# Designing an antibody Fv against rat serine protease inhibitor Kazal-type 6

The site on rat serine protease inhibitor Kazal-type 6 mixes long, positively charged side chains with aromatic rings and exposed backbone, much of it in loops. Covering such a surface strips water from polar groups, so a binder has to offer them new partners while also fitting the nonpolar patches between them.

Target sequence: QGGQDKRGWITRSEGRFPGKGVLRHRLFQINCGEFRDPKVFCTRESDPLCGSDGQTYGNKCAFCKALEKSSGKINLKHRGKC

Starting Fv, heavy and light variable domains: VH: QVQLQESGPGLVKPSETLSLTCTVSGFSVSDDELHWVRQAPGKGLEWLGVIINGRKTIYNTPFTSRLTISVDTSKNQFSLKLSSVTAADTAVYYCARDDAFIILHWGQGTLVTVSS VL: EIVLTQSPDFQSVTPKEKVTITCRASQSVDFSLHWYQQKPDQSPKLLIKHADTLESGIPSRFSGSGSGTDFTLTINSLEAEDAATYYCQQSNSYPLTFGQGTKLEIK

A model of the two together, with the target as the first chain:
């Protein structure tokens, strides 16, 4: 996979981006960081995200736990409630 | 497909320990947030606590010294123990499953009466 | 602890009328407020999630609104089967809390 700048995955190598529909999907993938660690538990502060499965997730932590349980099949659709 | 079912004694003597088991199917007790909620006769719903991914427990403040929630992954069950019960602990007890911070699936409830 | 106060505690209602139940939180829960219906001898049933999102399979006469501290459950044209007790519940912080309930009866 290419390196990254802010949004530069597209700018640097966009003419050679194979499978642009798939990479567009990947370009919106959320960085779950510490929430991938099963020893990190969620607080419940509201910062809702809408998943590609049509479910509203109460915050990033809840979304990331669901993403991990789905083996990466859920993606971020947009920020905010569905 | 997701099902929860409470079981345990319906009658418990004062000062003893109330012990209930929730048997679940359609998911693993180690993968979800699982709650106990109770309802005294004619009263409202009261959240007791949760076990998260079979590991972390959080209890409602009045119960922190008396309540234990635990899992048995081999039987796909989680349980509630409430020590030193009084008549005020008479209630219908529900186990429930949380999905994305929503308590969505509930057991049918089991009445526990605390009486001499 | 976030206290949820429902109003009214009790309401006797004629079929086909509009019913409004309110829930006030002692501090902001943003959109993390959900509504349950409970009929006698039954488990609670989720009606509305995230303040305003109708749960699958729930009749469209139910709706929810609000954010922060003030929330409303509305039944636009009451049916006889809607006689039940209604609870709001917040999921914004532990301990999770329920409102005290609103009992609806049919006149």
């Amino acid at each position: 996979q290419g390196g990254q700048d802010k949004r530069g995955w597209i700018t640097r190598s966009e003419g050679r981006f194979p499978g642009k529909g798939v990479l567009r999907h990947r370009l919106f993938q959320i960085n779950c960081g510490e929430f991938r660690d099963p020893k990190v538990f969620c607080t419940r502060e509201s910062d809702p995200l809408c998943g590609s499965d049509g479910q509203t997730y109460g915050n990033k932590c809840a979304f990331c736990k669901a993403l991990e349980k789905s083996s990466g099949k859920i993606n971020l659709k947009h920020r905010g409630k569905c | 497909q997701v099902q929860l079912q409470e079981s345990g004694p319906g009658l418990v003597k004062p000062s003893e320990t109330l012990s209930l088991t929730c048997t679940v199917s359609g998911f693993s007790v180690s993968d979800d947030e699982l709650h106990w909620v109770r309802q005294a006769p004619g009263k409202g719903l009261e959240w007791l606590g949760v076990i998260i991914n079979g590991r972390k427990t959080i209890y409602n403040t009045p119960f922190t010294s008396r309540l234990t929630i635990s899992v048995d992954t081999s039987k796909n069950q989680f349980s509630l123990k409430l020590s030193s019960v009084t008549a005020a602990d008479t209630a219908v007890y529900y186990c429930a499953r949380d999905d994305a911070f929503i308590i969505l699936h509930w057991g049918q409830g089991t009445l526990v009466t605390v009486s001499s | 602890e976030i206290v949820l106060t429902q109003s009214p505690d009790f309401q006797s209602v004629t079929p086909k009328e509009k019913v409004t139940i309110t829930c006030r939180a002692s501090q902001s829960v943003d959109f993390s407020l959900h509504w349950y219906q409970q009929k006698p001898d039954q488990s609670p049933k989720l009606l509305i999630k995230h303040a305003d999102t109708l749960e699958s399979g729930i009749p469209s006469r139910f709706s929810g609104s609000g954010s922060g501290t003030d929330f409303t459950l509305t039944i636009n044209s009451l049916e006889a089967e809607d006689a039940a007790t209604y609870y709001c519940q917040q999921s914004n912080s532990y301990p999770l809390t329920f409102g005290q309930g609103t009992k609806l009866e049919i006149k």

All structures and outcomes here come from computational predictions, not from measurements of affinity. Numbering runs sequentially along each chain and follows no antibody scheme. Binder residues are marked heavy or light, and each variant is compared with its parent, the best design up to that point.

## CDR-H3 and the light-chain loops

In the starting model, target R44 forms salt bridges with heavy E33 and D98 and lies against heavy F101 and light Y94 and L96. Nearby, heavy A100 rests on target Y57, and the first variant enlarges it with heavy A100→L.

In this binder, the mutation probably reduces predicted binding, and the parent is kept. The leucine still touches target Y57 and reaches A66, but the backbone of heavy D31 loses its hydrogen bond to target K69, and heavy R55 comes close to the like-charged target K39. The added bulk may shift how the heavy chain sits.

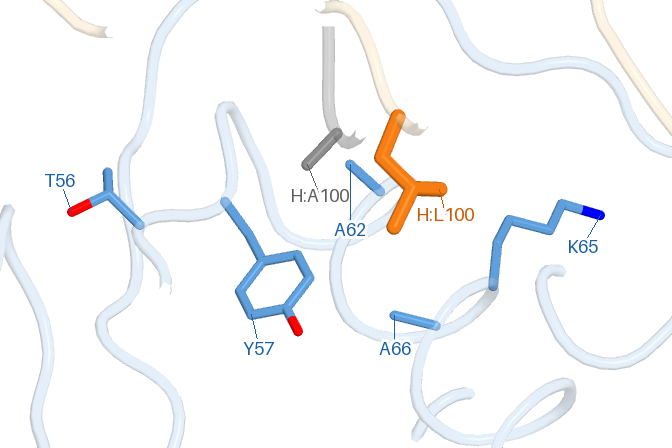
Heavy A100→L beside target Y57 and A66, with the old side chain in gray, the new one in orange and target residues in blue. Here and below, any dashes link polar atoms that lie close in one sampled model; the text goes by what most predictions agree on, which may be fewer bonds.

Light D52→W/Y94→D changes two polar contacts: light D52 forms a salt bridge with target K81, while light Y94 lies against target R44 and hydrogen-bonds to it. As long as this pair is included, the binder is predicted to fall far short of the parent. The model finds no reliable placement for the variant, so its contacts cannot be read. Giving up a salt bridge and the ring beside the arginine is a plausible cause, though the two effects cannot be separated.

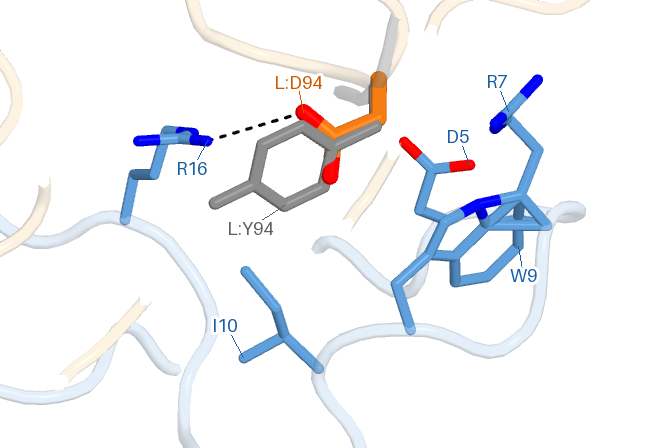
Light Y94→D, with the parent superposed on the variant's pose and target D5, R7, W9, I10 and R16 drawn.

Light S91→F puts an aromatic ring in place of a serine that only grazes target R44. Following this mutation, the binder is expected to hold the target far less tightly. No dependable bound arrangement emerges. There may be too little room for a ring among the residues that surround the arginine.

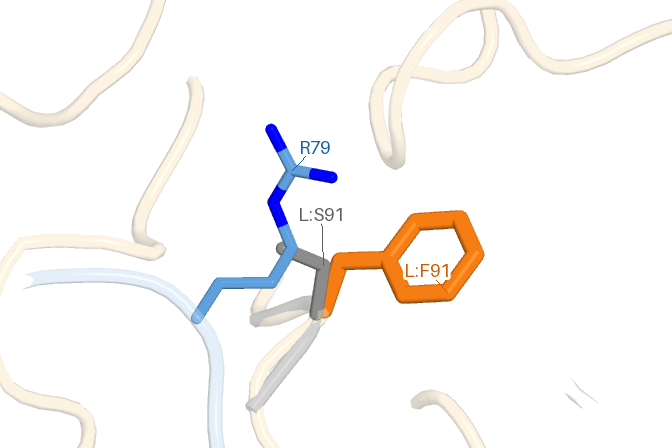
Light S91→F and target R79, with the parent overlaid on the variant's pose.

Heavy A100→Y/light N92→H replaces the alanine on target Y57 and an asparagine that brushes target R44, E45 and S46. Taken as a whole, this variant is predicted to bind less tightly than the parent, which remains the starting design.

The tyrosine spreads across target Y57, A62, K65 and A66, and the histidine just reaches target R44. Meanwhile, the backbone of heavy F101 loses its hydrogen bond to that arginine, and heavy R55 again approaches target K39. Neither mutation is isolated here, but together with the leucine result this suggests that bulk at heavy 100 disturbs neighboring contacts.

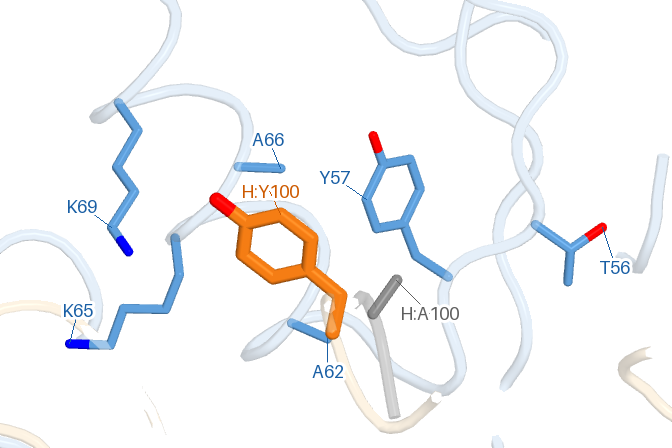
Heavy A100→Y among target Y57, A62, K65, A66 and K69.

## CDR-H2 and the target loop from P38 to C42

Heavy I52→Y/N53→W introduces two aromatic residues near target F41, which the isoleucine lies against and the asparagine hardly reaches. The pair is favorable for predicted binding, and this variant becomes the parent.

Heavy Y52 hydrogen-bonds to the backbone of target V40 and C42 and contacts both residues, along with F41 and K65. Heavy W53 covers target P38 and K65. Heavy I58 and light Y94 also close onto target F41, although the bond from heavy D31 to target K69 is lost. Broader coverage of the loop may explain the gain, which cannot be assigned to either mutation alone.

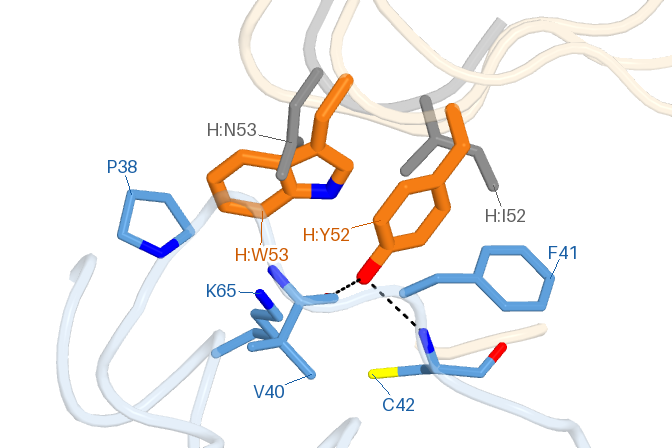
Heavy I52→Y/N53→W with target P38, V40, F41, C42 and K65.

In this parent, heavy R55 lies against target K39, placing two positive charges side by side. The next mutation is heavy R55→V. In this binder, it boosts predicted binding and is carried forward.

The valine makes no lasting contact with the target. Heavy D31 regains its backbone bond to target K69, heavy E33 meets target F41, and heavy Y52 trades its bonds to the backbone of target V40 and C42 for one to P38. Relief of charge repulsion is the likeliest reason, showing how a mutation can help without adding a contact of its own.

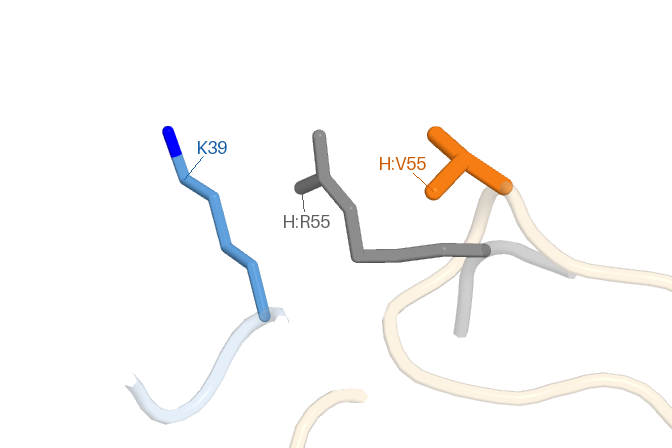
Heavy R55→V and target K39.

## Around target R44 and K81

Light S91→A removes the hydroxyl from the serine at the edge of target R44. As long as it is included, the binder is expected to underperform the parent. The alanine's backbone forms a hydrogen bond with the arginine, but heavy Y52 returns to its earlier partners, and the contacts of heavy D31 with target K69 and heavy E33 with target F41 disappear. The hydroxyl may help organize this part of the binder, though the contacts do not establish that.

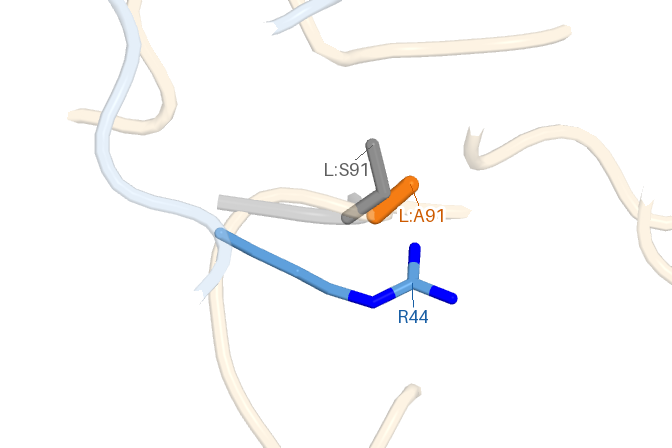
Light S91→A next to target R44.

Light S91→D places a negative charge at the same position, where serine makes only glancing contact with target R44. Following this mutation, the binder is predicted to bind much less tightly. The aspartate does form a salt bridge with the arginine, while heavy D31 and E33 lose the same contacts as in the alanine variant. Target R44 already pairs with heavy E33 and D98, so another carboxylate may cost more in lost hydration and repulsion between acids than it returns.

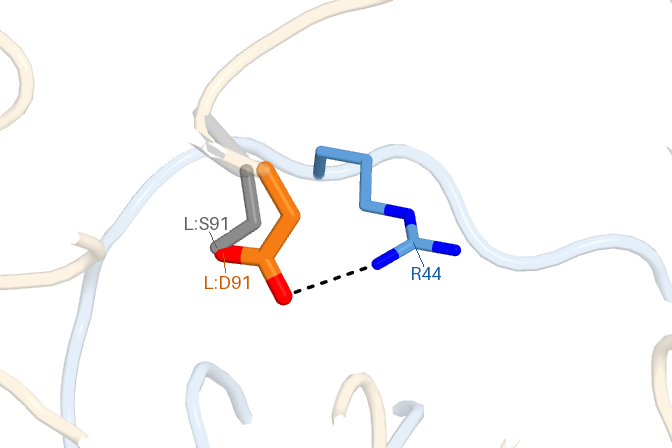
Light S91→D next to target R44.

Heavy F101→Y/light T53→D alters one central and one peripheral position. Heavy F101 nestles among target C42, R44, G58, N59 and A62, with its backbone bonded to R44, whereas light T53 has no consistent partner. Taken together, the mutations weaken predicted binding, and neither is kept.

The tyrosine adds hydrogen bonds to target N59 and the backbone of T43 but loses contact with C42. The aspartate bonds to target T56 and forms a salt bridge with K81. Heavy D31 and E33 again lose their contacts with target K69 and F41. The new polar interactions may not repay the cost of shedding water, but either mutation could be responsible.

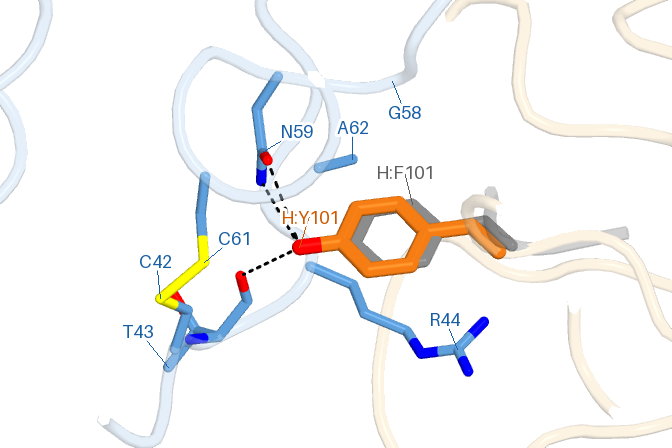
Heavy F101→Y among target C42, T43, R44, G58, N59 and A62.

Light F31→E/S91→W exchanges the ring resting on target K81 for an acid, and the serine skimming target R44 for the largest side chain. The combination is strongly unfavorable for predicted binding. The model cannot place this variant with confidence. Crowding at light 91 would agree with the phenylalanine result there, leaving the effect of light F31→E unknown.

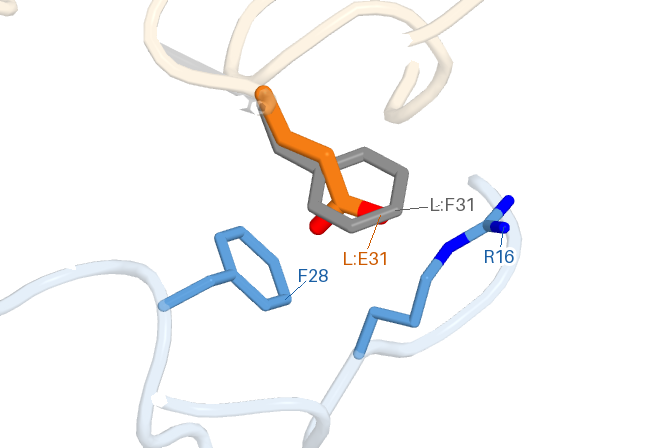
Light F31→E with target R16 and F28, the parent superposed on the variant's pose.

## The target strand from Q55 to Y57 and the loops beside it

Light H50→W enlarges a ring that lies on target T56 and hydrogen-bonds to its backbone. The histidine's own backbone also bonds to target K81. In this binder, the mutation improves predicted binding, and the variant becomes the parent.

The tryptophan keeps both interactions with target T56 and extends over G58, while the bond to K81 is lost. Glycine leaves the backbone exposed, so the broad, flat indole probably finds extra surface there while still offering a hydrogen-bond donor.

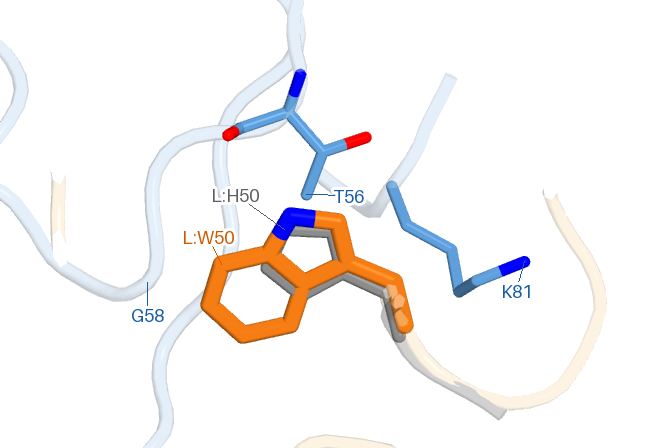
Light H50→W with target T56, G58 and K81.

Heavy W53→G/F101→M removes two aromatic side chains. Heavy W53 now lies on target P38 and K39, and heavy F101 still sits among target C42, R44, G58, N59 and A62. With both mutations included, the binder is expected to trail the parent by a wide margin.

The methionine retains the phenylalanine's contacts except target C42, and the glycine scarcely reaches target K39. Heavy S30 and D31 pick up polar contacts with that lysine, but heavy Y52 and light W50 lose their bonds to the target backbone. Two more flexible residues may loosen the fit, with the share of each unresolved.

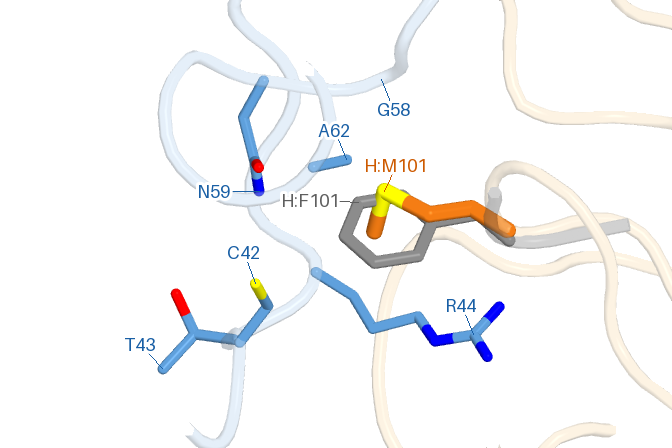
Heavy F101→M among target C42, R44, G58, N59 and A62.

Light K49→F changes a framework residue that hydrogen-bonds to target Q55. Following this mutation, modelled binding is far weaker than the parent's. The phenylalanine has no stable contact with the target, and heavy Y52 and W53 rearrange on their loop. Loss of the glutamine's partner probably contributes, although it may not account for so large a drop.

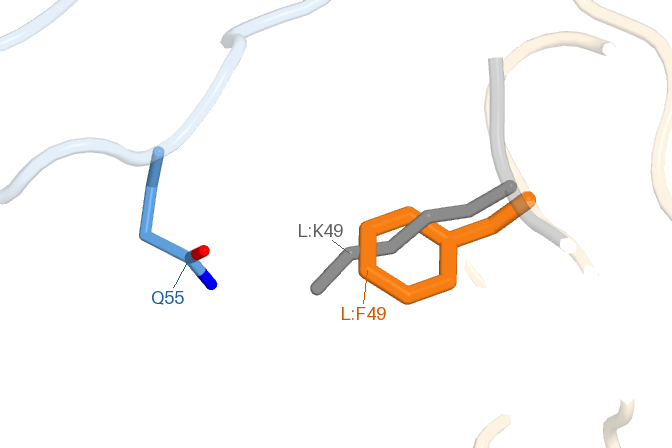
Light K49→F and target Q55.

Heavy F101→N/light D30→Y puts a small amide in place of the central ring beside target R44, and a tyrosine in place of the aspartate that touches and hydrogen-bonds to target S46. Taken as a whole, this variant is predicted to bind far less tightly than the parent. It yields no trustworthy pose. Lost nonpolar packing at heavy 101 is a reasonable explanation, but the light-chain change could also matter.

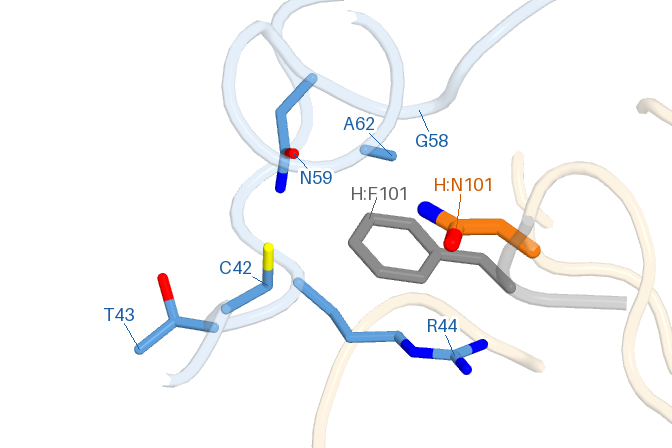
Heavy F101→N with target C42, R44, G58, N59 and A62.

Heavy Y52→I/W53→N restores the starting residues at these positions. In the parent, both rings contact target P38 and K39, and the tyrosine also reaches target F41 and K65 and bonds to the P38 backbone. The reversal is about neutral for predicted binding, so the parent is retained.

The isoleucine touches only target F41, and the asparagine brushes P38 and F41. Heavy V55 moves onto target F41 as heavy I58 and light Y94 leave it. The aromatic pair's earlier advantage thus seems to fade once heavy V55 and light W50 are present, perhaps because the valine offers another way to cover target F41.

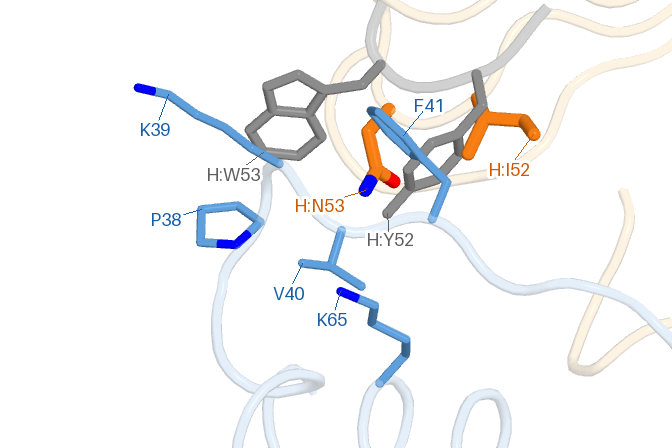
Heavy Y52→I/W53→N with target P38, K39, V40, F41 and K65.

## The whole interface

The best design carries heavy I52→Y/N53→W/R55→V and light H50→W. It is predicted to bind far better than the starting Fv, and its interface is modelled with confidence.

Final sequence: VH: QVQLQESGPGLVKPSETLSLTCTVSGFSVSDDELHWVRQAPGKGLEWLGVIYWGVKTIYNTPFTSRLTISVDTSKNQFSLKLSSVTAADTAVYYCARDDAFIILHWGQGTLVTVSS VL: EIVLTQSPDFQSVTPKEKVTITCRASQSVDFSLHWYQQKPDQSPKLLIKWADTLESGIPSRFSGSGSGTDFTLTINSLEAEDAATYYCQQSNSYPLTFGQGTKLEIK

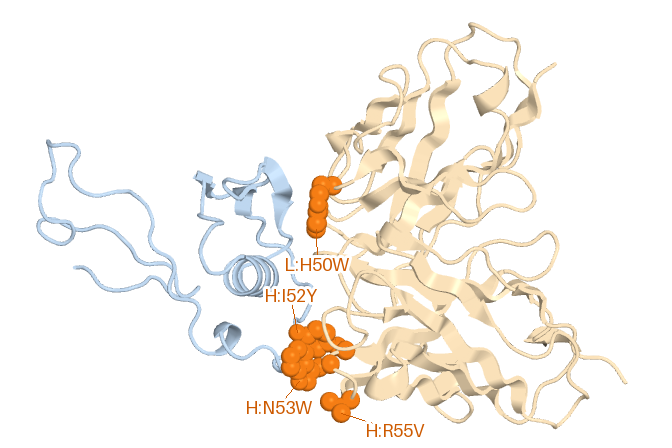
The final complex, with the target in pale blue, the binder in pale orange and side chains that differ from the start as orange spheres.

The predictions favor enclosing target R44 with the acids heavy E33 and D98 and the largely nonpolar side chains of heavy F101 and light Y94 and L96. Phenylalanine appears preferable at heavy 101, although every replacement comes with a second mutation. Beside this core, they favor alanine at heavy 100 and a small, neutral hydroxyl at light 91, where serine outperforms smaller, larger and acidic alternatives.

Along the target strand, they favor tryptophan at light 50 over T56 and G58, and lysine at light 49 for Q55. The best model also keeps acids at heavy 32, light 52 and light 30, facing target K69, K81 and S46 respectively. Near target K39, uncharged valine is preferred to arginine at heavy 55, while the aromatic pair at heavy 52 and 53 appears optional in the final background.

The predictions argue against a positive charge beside target K39, extra bulk at heavy 100 or light 91, and another acid at light 91 next to the already paired target R44, even when the model shows new contacts forming.